Redesigning a nanobody against an arsenate reductase family protein

The target is an arsenate reductase family protein from a Myxococcales bacterium: MITLYGIPNCGSVKKAKDWLKDKGIDFQEVNWKKRPITRSEMSRFVEVKGLDVILNRRGMTWRKLGLKDQNLSPGELLDQLLEHQGLMKRPVIDKGGALIVGYDADAYEDFF

The starting nanobody, numbered sequentially along its chain, is: EVQLVESGGGLVQAGGSLRLSCVASGITLEDDEVAWYRQPPGNERDWVATIKGEETLYADSVKGRFTVSRDNAKNTLYLQMNSLEPEDTATYYCWDNDFDIWGQGTLVTVSS

Computed backbone of the complex, before any changes:
Amino acid sequence: MITLYGIPNCGSVKKAKDWLKDKGIDFQEVNWKKRPITRSEMSRFVEVKGLDVILNRRGMTWRKLGLKDQNLSPGELLDQLLEHQGLMKRPVIDKGGALIVGYDADAYEDFF
Amino acid sequence: EVQLVESGGGLVQAGGSLRLSCVASGITLEDDEVAWYRQPPGNERDWVATIKGEETLYADSVKGRFTVSRDNAKNTLYLQMNSLEPEDTATYYCWDNDFDIWGQGTLVTVSS
């Protein structure tokens, strides 16, 4: 089972979906604005890839929340991710427990 | 291929103005979160400004002097820099949050 997590109006999500369709790869799509990523799901993403991969520390959401100077623990950062899912890099694709984050066609060739 | 190309850098006297451009190809910038960063000589890359839709954010050091904008018809991000100071000397980079890609940079040198 391949599951793609993201939002429909994001360029990288669209490119990833198009890549999968062009390769004839079936997948389920989770639009996290309609069905928020659960604590169980987000915790697993962070466990498998690490906060540095999952968390977008360069984005507008990160800057507006002022999180840089707060010295938050990993658990507190997970809480922030769950409350403000715009902090998550996208898409996240789950292939049988293995994850790939973001769109990279060359990396996709190796991953799928 | 997704690519960002900066231009418009050069030598300018203190108090002067300069406009940088970042042209995107392989993606459409219109809905993306895009940003300018700069790397002063011998220093780390610092955030300058971000635009998403009509919302803009600026680093305190450039507020009131720099303006980020986007021309969707030209798929181009701009940075208008006014009242330039020698401390603004840096290589300026364009970054697209949605794809996590950088341009090659354009050098701005502000002489005293």

Every structure and binding outcome here is a computer prediction, not a measurement.

We begin with G26L+L57Y+W95Y. The backbone of the binder's G26, in CDR1, hydrogen-bonds to target K15, while L57 in CDR2 rests on target M60 and K64, and W95 in CDR3 on target R58. The short version: likely much worse binding. The variant finds no reliable placement, and no single swap can be blamed. The starting design remains the parent sequence, the best so far, from which each variant is made.

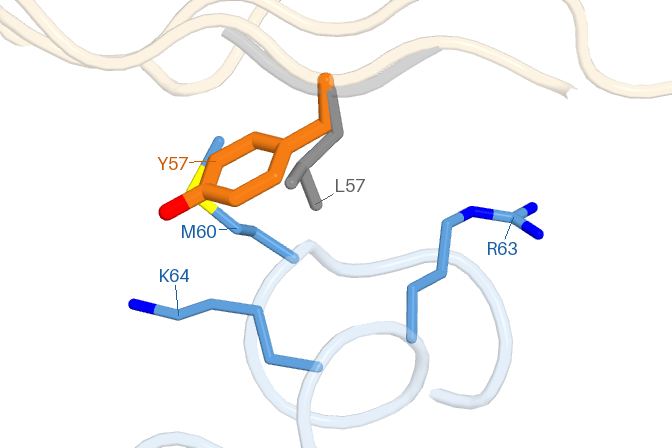
L57Y overlaid on the starting pose near M60, R63 and K64, with the old side chain gray, the new one orange and target residues blue. In every panel, a dashed line is a polar contact in that particular model; some don't hold up in repeat predictions, and the text doesn't count them.

Next is E33D+L57I+F99L. In CDR1, E33 touches target G59 and M60 and bonds to the M60 backbone. L57 meets target M60 and K64, and F99 in CDR3 covers target G11, S12, K15 and Y103. Were the binder to take on these swaps, the predicted result would be a loss of binding. D33 keeps the old contacts and I57 adds target R63, but L99 no longer reaches Y103. Hydrogen bonds to target K15 and N56 also disappear, so there are several possible causes.

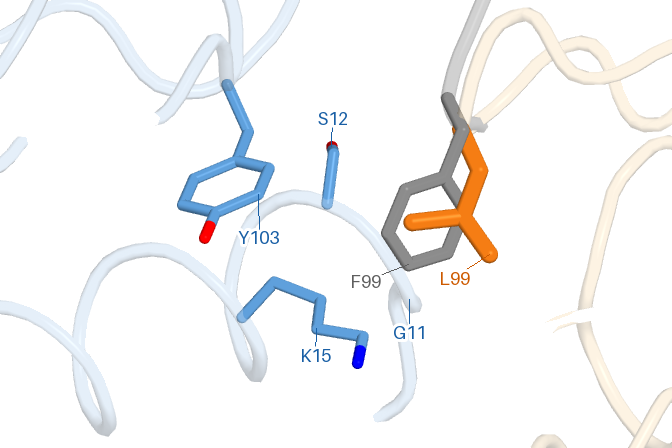
F99L beside target G11, S12, K15 and Y103.

G26Q+D32K+E33Q stays within CDR1. G26 and E33 bond to target K15 and M60 respectively, and D32 grazes target G11. Expected effect on affinity: strongly detrimental. There is no dependable pose to inspect. Trading away two acids and adding a lysine may suit this basic surface poorly, though the swaps cannot be separated.

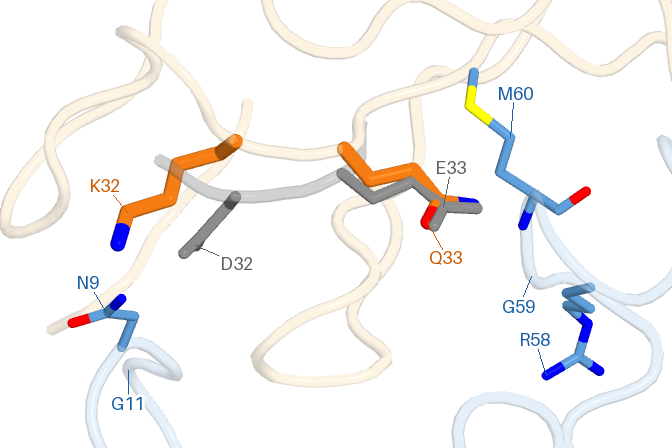
E33Q and D32K with target N9, G11, R58, G59 and M60.

K52Y changes a CDR2 lysine that lies against target M60, close to the like charge of target R90. My guess from the prediction is that it strengthens binding. Tyrosine keeps the M60 contact, probably offering methionine a good aromatic partner while removing the repulsion. Elsewhere, binder D31 gains a salt bridge to target K14, and D98 and W102 lose some contacts. This variant becomes the parent sequence.

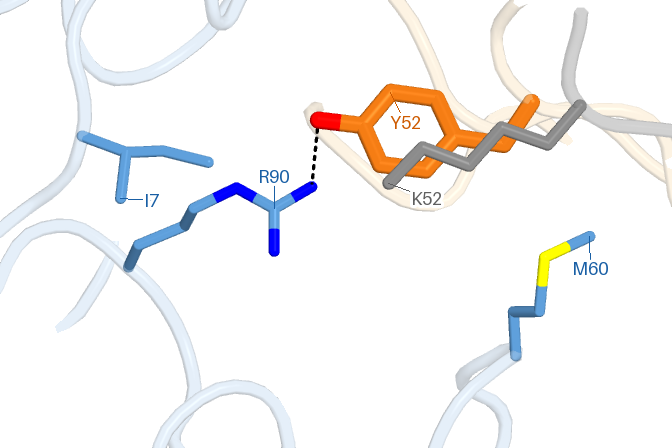
K52Y among target I7, M60 and R90.

Now consider D32G+T50N+D100S. D32 currently hydrogen-bonds to the target G11 backbone, T50 in CDR2 touches target M60, and D100 in CDR3 pairs with target R58. Against the target, this makes for a worse binder in the model. N50 keeps M60 and adds a bond to the R58 backbone, but G32 and S100 hold no lasting contact, and binder D31 lets go of the target. Losing two acidic groups plausibly outweighs the gain.

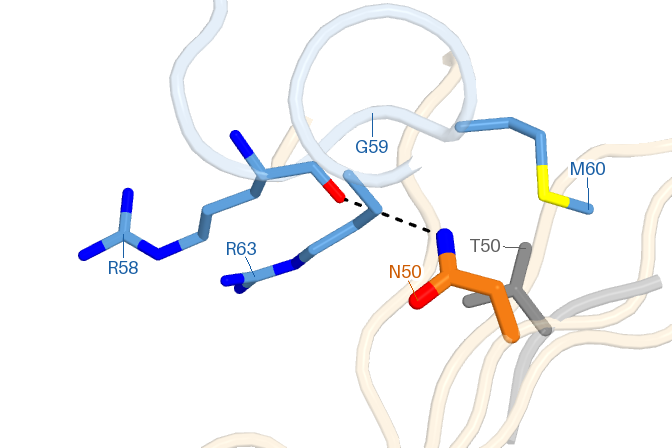
T50N near target R58, G59, M60 and R63.

F99L alone replaces the ring covering target G11, S12, K15 and Y103. The short version: likely worse binding. Leucine retains only K15, and binder G26 loses its bond to that lysine. The broad, flat phenyl ring seems to cover this patch in a way that a smaller, branched chain cannot.

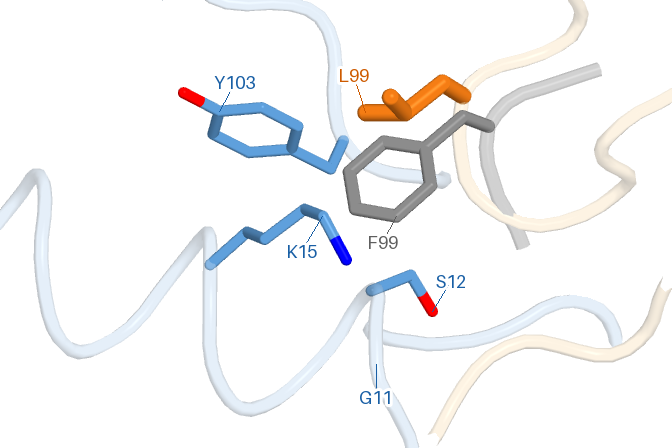
The single swap F99L with target G11, S12, K15 and Y103.

L57F puts a ring where leucine meets target M60 and K64. Were the binder to take it on, we would expect weaker binding. Phenylalanine touches both residues, but binder Y52 loses M60 and D31 loses some of its contacts. Despite gains elsewhere, the extra bulk may disturb how the binder sits around the methionine.

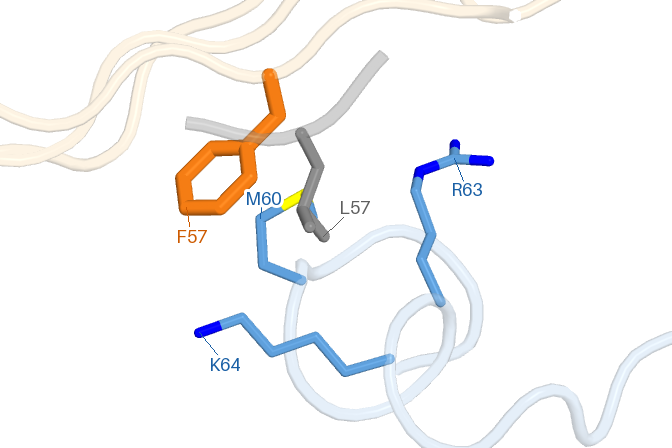
L57F against target M60, R63 and K64.

In D32L+D98H+F99H, all three old residues converge on target G11. D32 bonds to its backbone, D98 in CDR3 bonds to the backbones of G11 and S12, and F99 lies across both. Predicted effect on affinity: severely detrimental. The binder cannot be placed with confidence. Carboxylates are good acceptors for backbone NH groups, and removing two while changing the ring probably undoes this region.

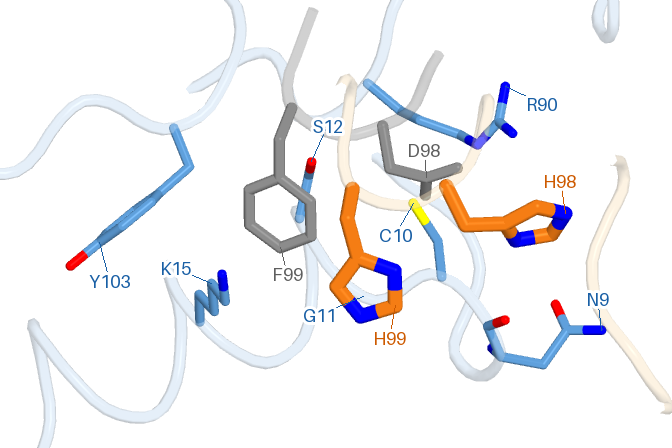
D98H and F99H with target N9, C10, G11, S12, K15, R90 and Y103.

D98E lengthens the acid that bonds to the target backbone at G11 and S12. My guess, going by the model, is that it leaves binding about unchanged. E98 touches target C10, hydrogen-bonds to S12 and forms a salt bridge with R90. Either acid apparently finds partners here. The parent sequence keeps D98.

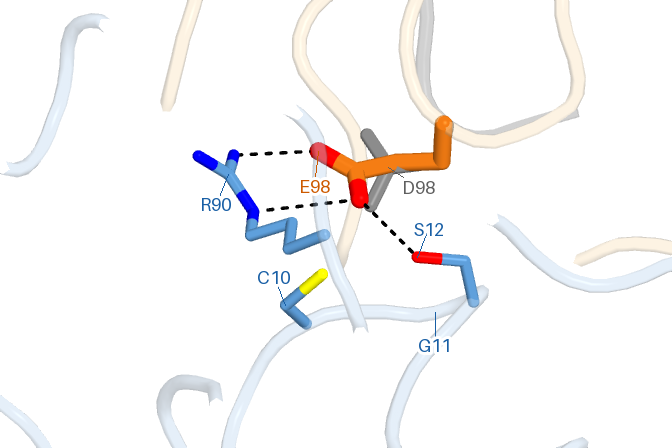
D98E beside target C10, G11, S12 and R90.

L57W brings the largest side chain to the leucine's place on target M60 and K64. Against the target, it makes for a predicted weaker binder. Both contacts survive, yet binder Y52 again loses M60. Two different rings now give the same pattern, suggesting that the site prefers a compact side chain.

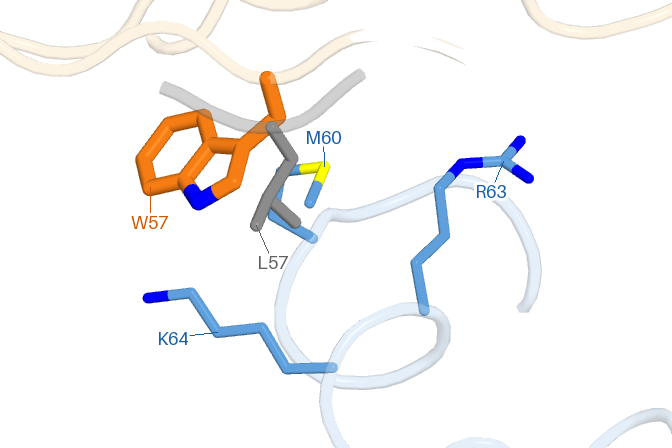
L57W against target M60, R63 and K64.

G26L on its own adds a side chain to the glycine whose backbone bonds to target K15. The short version: binding is likely to weaken. The bond persists, so the contacts do not explain the result. Glycine permits backbone angles that leucine disfavors, and CDR1 may depend on that freedom.

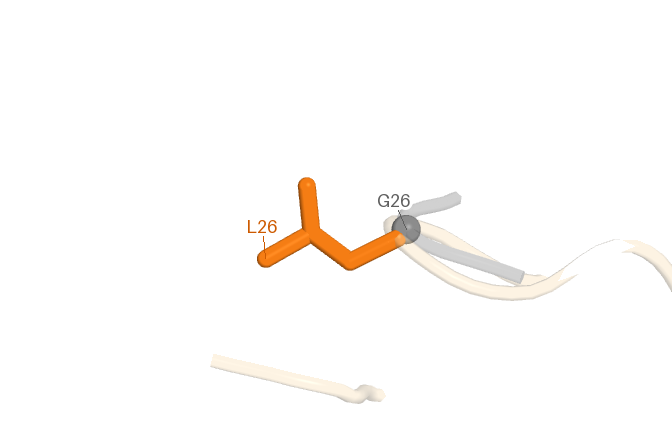
G26L, with no target residue close enough to draw.

D32Y replaces the acid bonded to the target G11 backbone with an aromatic residue. Were the binder to take it on, the computed result would be a large loss of binding. No trustworthy pose emerges. Tyrosine lacks the charge and is much bulkier, and either difference could matter so close to the target's main chain.

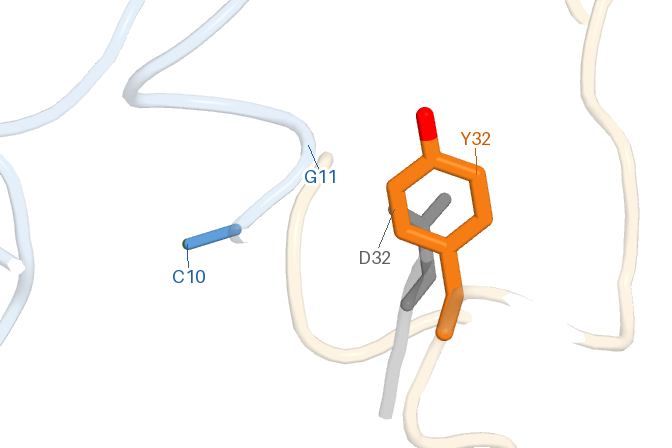
D32Y near target C10 and G11.

D32E extends that same G11-bonded acid by one carbon. Expected effect on affinity: beneficial. E32 keeps the backbone bond, while binder D98 gives up G11 and settles against target C10 and R90, and D31 loses some contacts. The longer reach may let the two acids take separate partners more comfortably. D32E joins K52Y in the parent sequence.

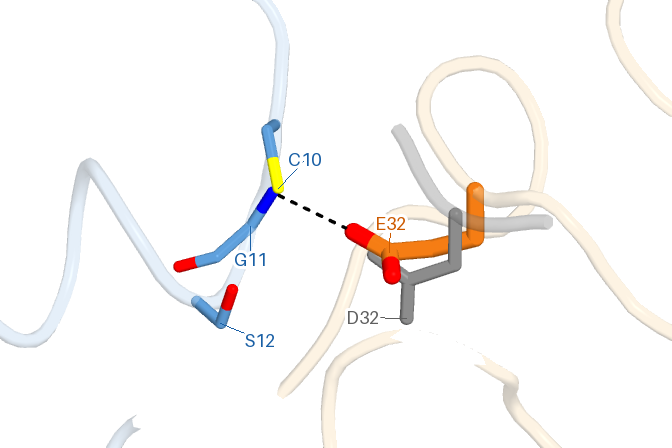
D32E with target C10, G11 and S12.

N97F alters a CDR3 asparagine that hydrogen-bonds to target N56. My guess from the modelling is that it weakens binding greatly. The ring touches target N56, G59 and R90 but cannot make the hydrogen bond. Touching more residues is probably poor compensation for putting a large nonpolar group in a polar site.

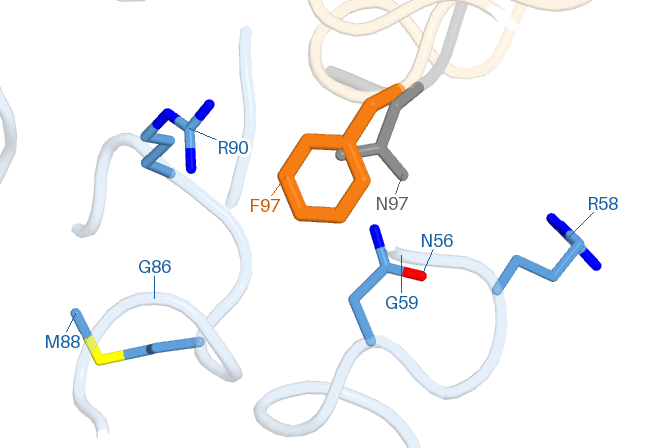
N97F among target N56, R58, G59, G86, M88 and R90.

D98L changes an aspartate that now touches target C10 and forms a salt bridge with target R90. Against the target, it makes for a far worse binder by prediction. Leucine still touches both, but the salt bridge is gone. Since glutamate is tolerated and the similarly shaped leucine is not, charge appears to be what matters.

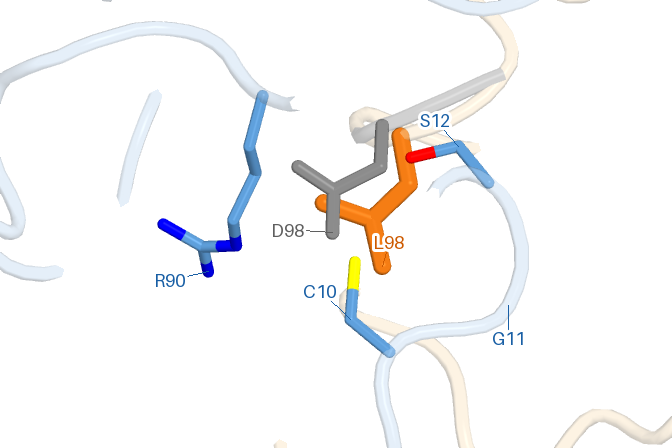
D98L beside target C10, G11, S12 and R90.

Next comes Y52I+L57F+N97Q. Y52 rests on target M60 and now also hydrogen-bonds to target R90, L57 meets target M60 and K64, and N97 bonds to target N56. The short version: likely a steep drop in binding. I52 and F57 keep the nonpolar contacts, but the R90 bond is lost and Q97 only brushes its neighbors. Binder E32 loses its G11 bond and E55 its salt bridge to target K64. These polar losses probably add up, and only L57F has been tested alone.

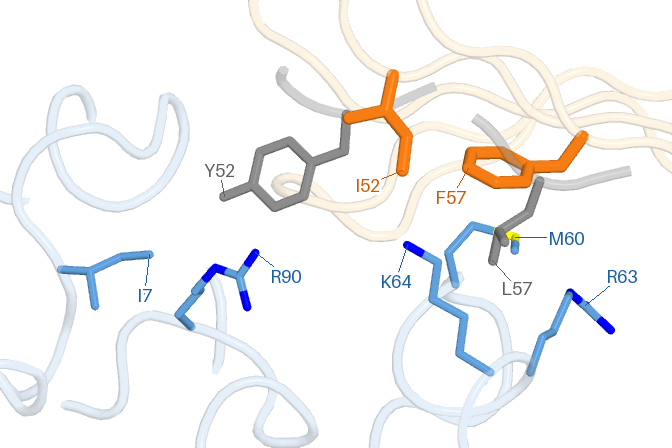
L57F and Y52I with target I7, M60, R63, K64 and R90.

D31Y replaces a CDR1 acid that forms a salt bridge with target K14. Were the binder to take it on, we would expect essentially no change in binding. Tyrosine only skims target N9, so the bridge seems dispensable, as solvent-exposed ion pairs often are. The swap is not carried forward.

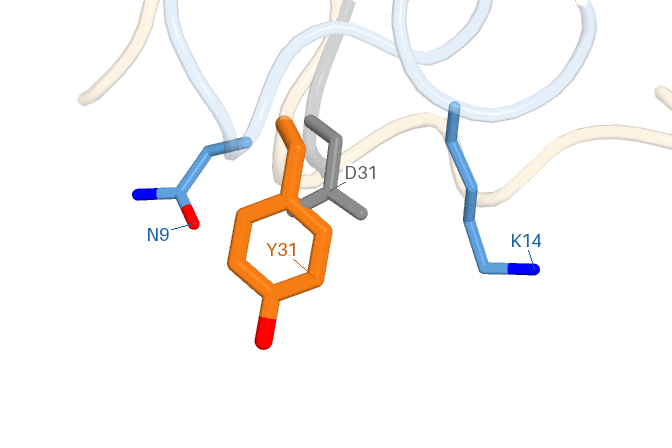
D31Y near target N9 and K14.

Y52E puts an acid in place of the ring that touches target M60 and bonds to target R90. Predicted effect on affinity: detrimental. Glutamate makes only glancing contact with either. Since tyrosine outperforms both lysine and glutamate, covering the methionine seems more useful than simply opposing the arginine's charge.

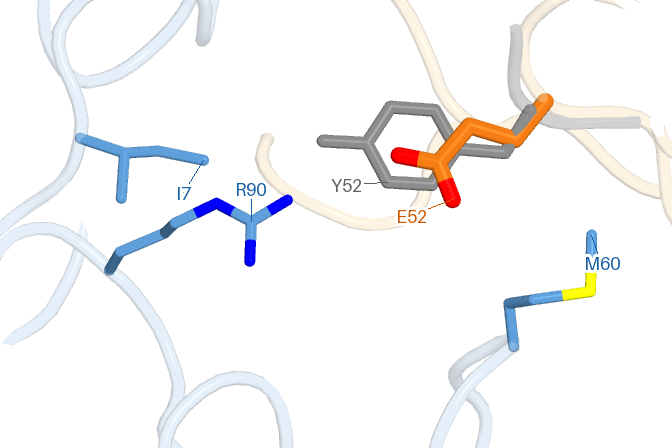
Y52E among target I7, M60 and R90.

Now take D31F+E33Q+D100E. D31 pairs with target K14, E33 touches target G59 and M60 and bonds to the M60 backbone, and D100 pairs with target R58. My guess, on the computed evidence, is that this strengthens binding. F31 lightly touches target N9 and C10, Q33 keeps the backbone bond, and E100 switches its salt bridge to target K89. Binder N97 gains a bond to the R58 backbone, and L57 reaches target R63. This rearrangement may explain the gain, but no single swap can take the credit. All three are kept.

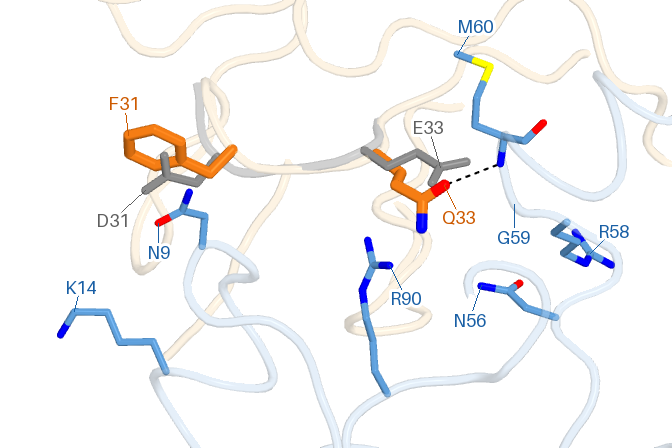
E33Q and D31F with target N9, K14, N56, R58, G59, M60 and R90.

The best design overall is therefore D31F+D32E+E33Q+K52Y+D100E, predicted to bind far better than the start: EVQLVESGGGLVQAGGSLRLSCVASGITLEFEQVAWYRQPPGNERDWVATIYGEETLYADSVKGRFTVSRDNAKNTLYLQMNSLEPEDTATYYCWDNDFEIWGQGTLVTVSS

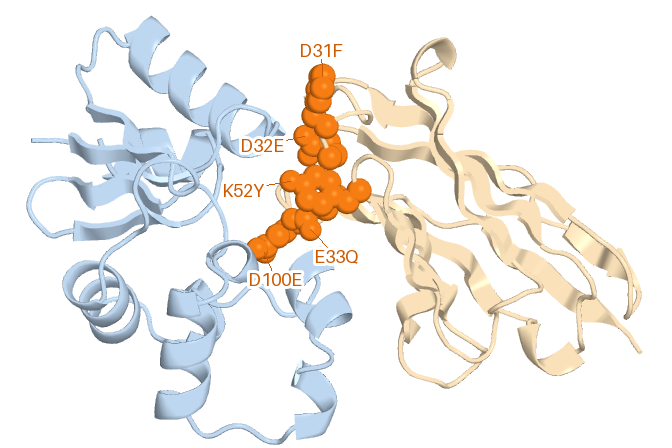
The final complex, with the target pale blue, the binder pale orange and the changed side chains as orange spheres.

The predictions favor a binder that brings acids to the target's C10 to S12 stretch and R90. Binder position 32 does best with glutamate, bonded to the G11 backbone, and position 98 accepts either acid for the R90 salt bridge. Beside them, F99 covers G11, S12, K15 and Y103, while the small amide of N97 bonds to N56 and R58.

Around target M60, the favored arrangement is tyrosine at binder position 52 and a compact leucine at 57, with T50 alongside and Q33 bonded to the backbone. The remaining basic residues of the target have partners too: binder E55 for K64, E100 for K89, Y37 and W47 for R63, and W95 and W102 for R58, although none of these is tested in isolation. Binder position 31 appears forgiving.

In the binder, the predictions argue against large rings at 32, 57 and 97, lysine or glutamate at 52, and leucine at 26, 98 or 99. They favor keeping the polar anchors and placing aromatic rings selectively, since keeping or adding surface contact is no guarantee of better predicted binding.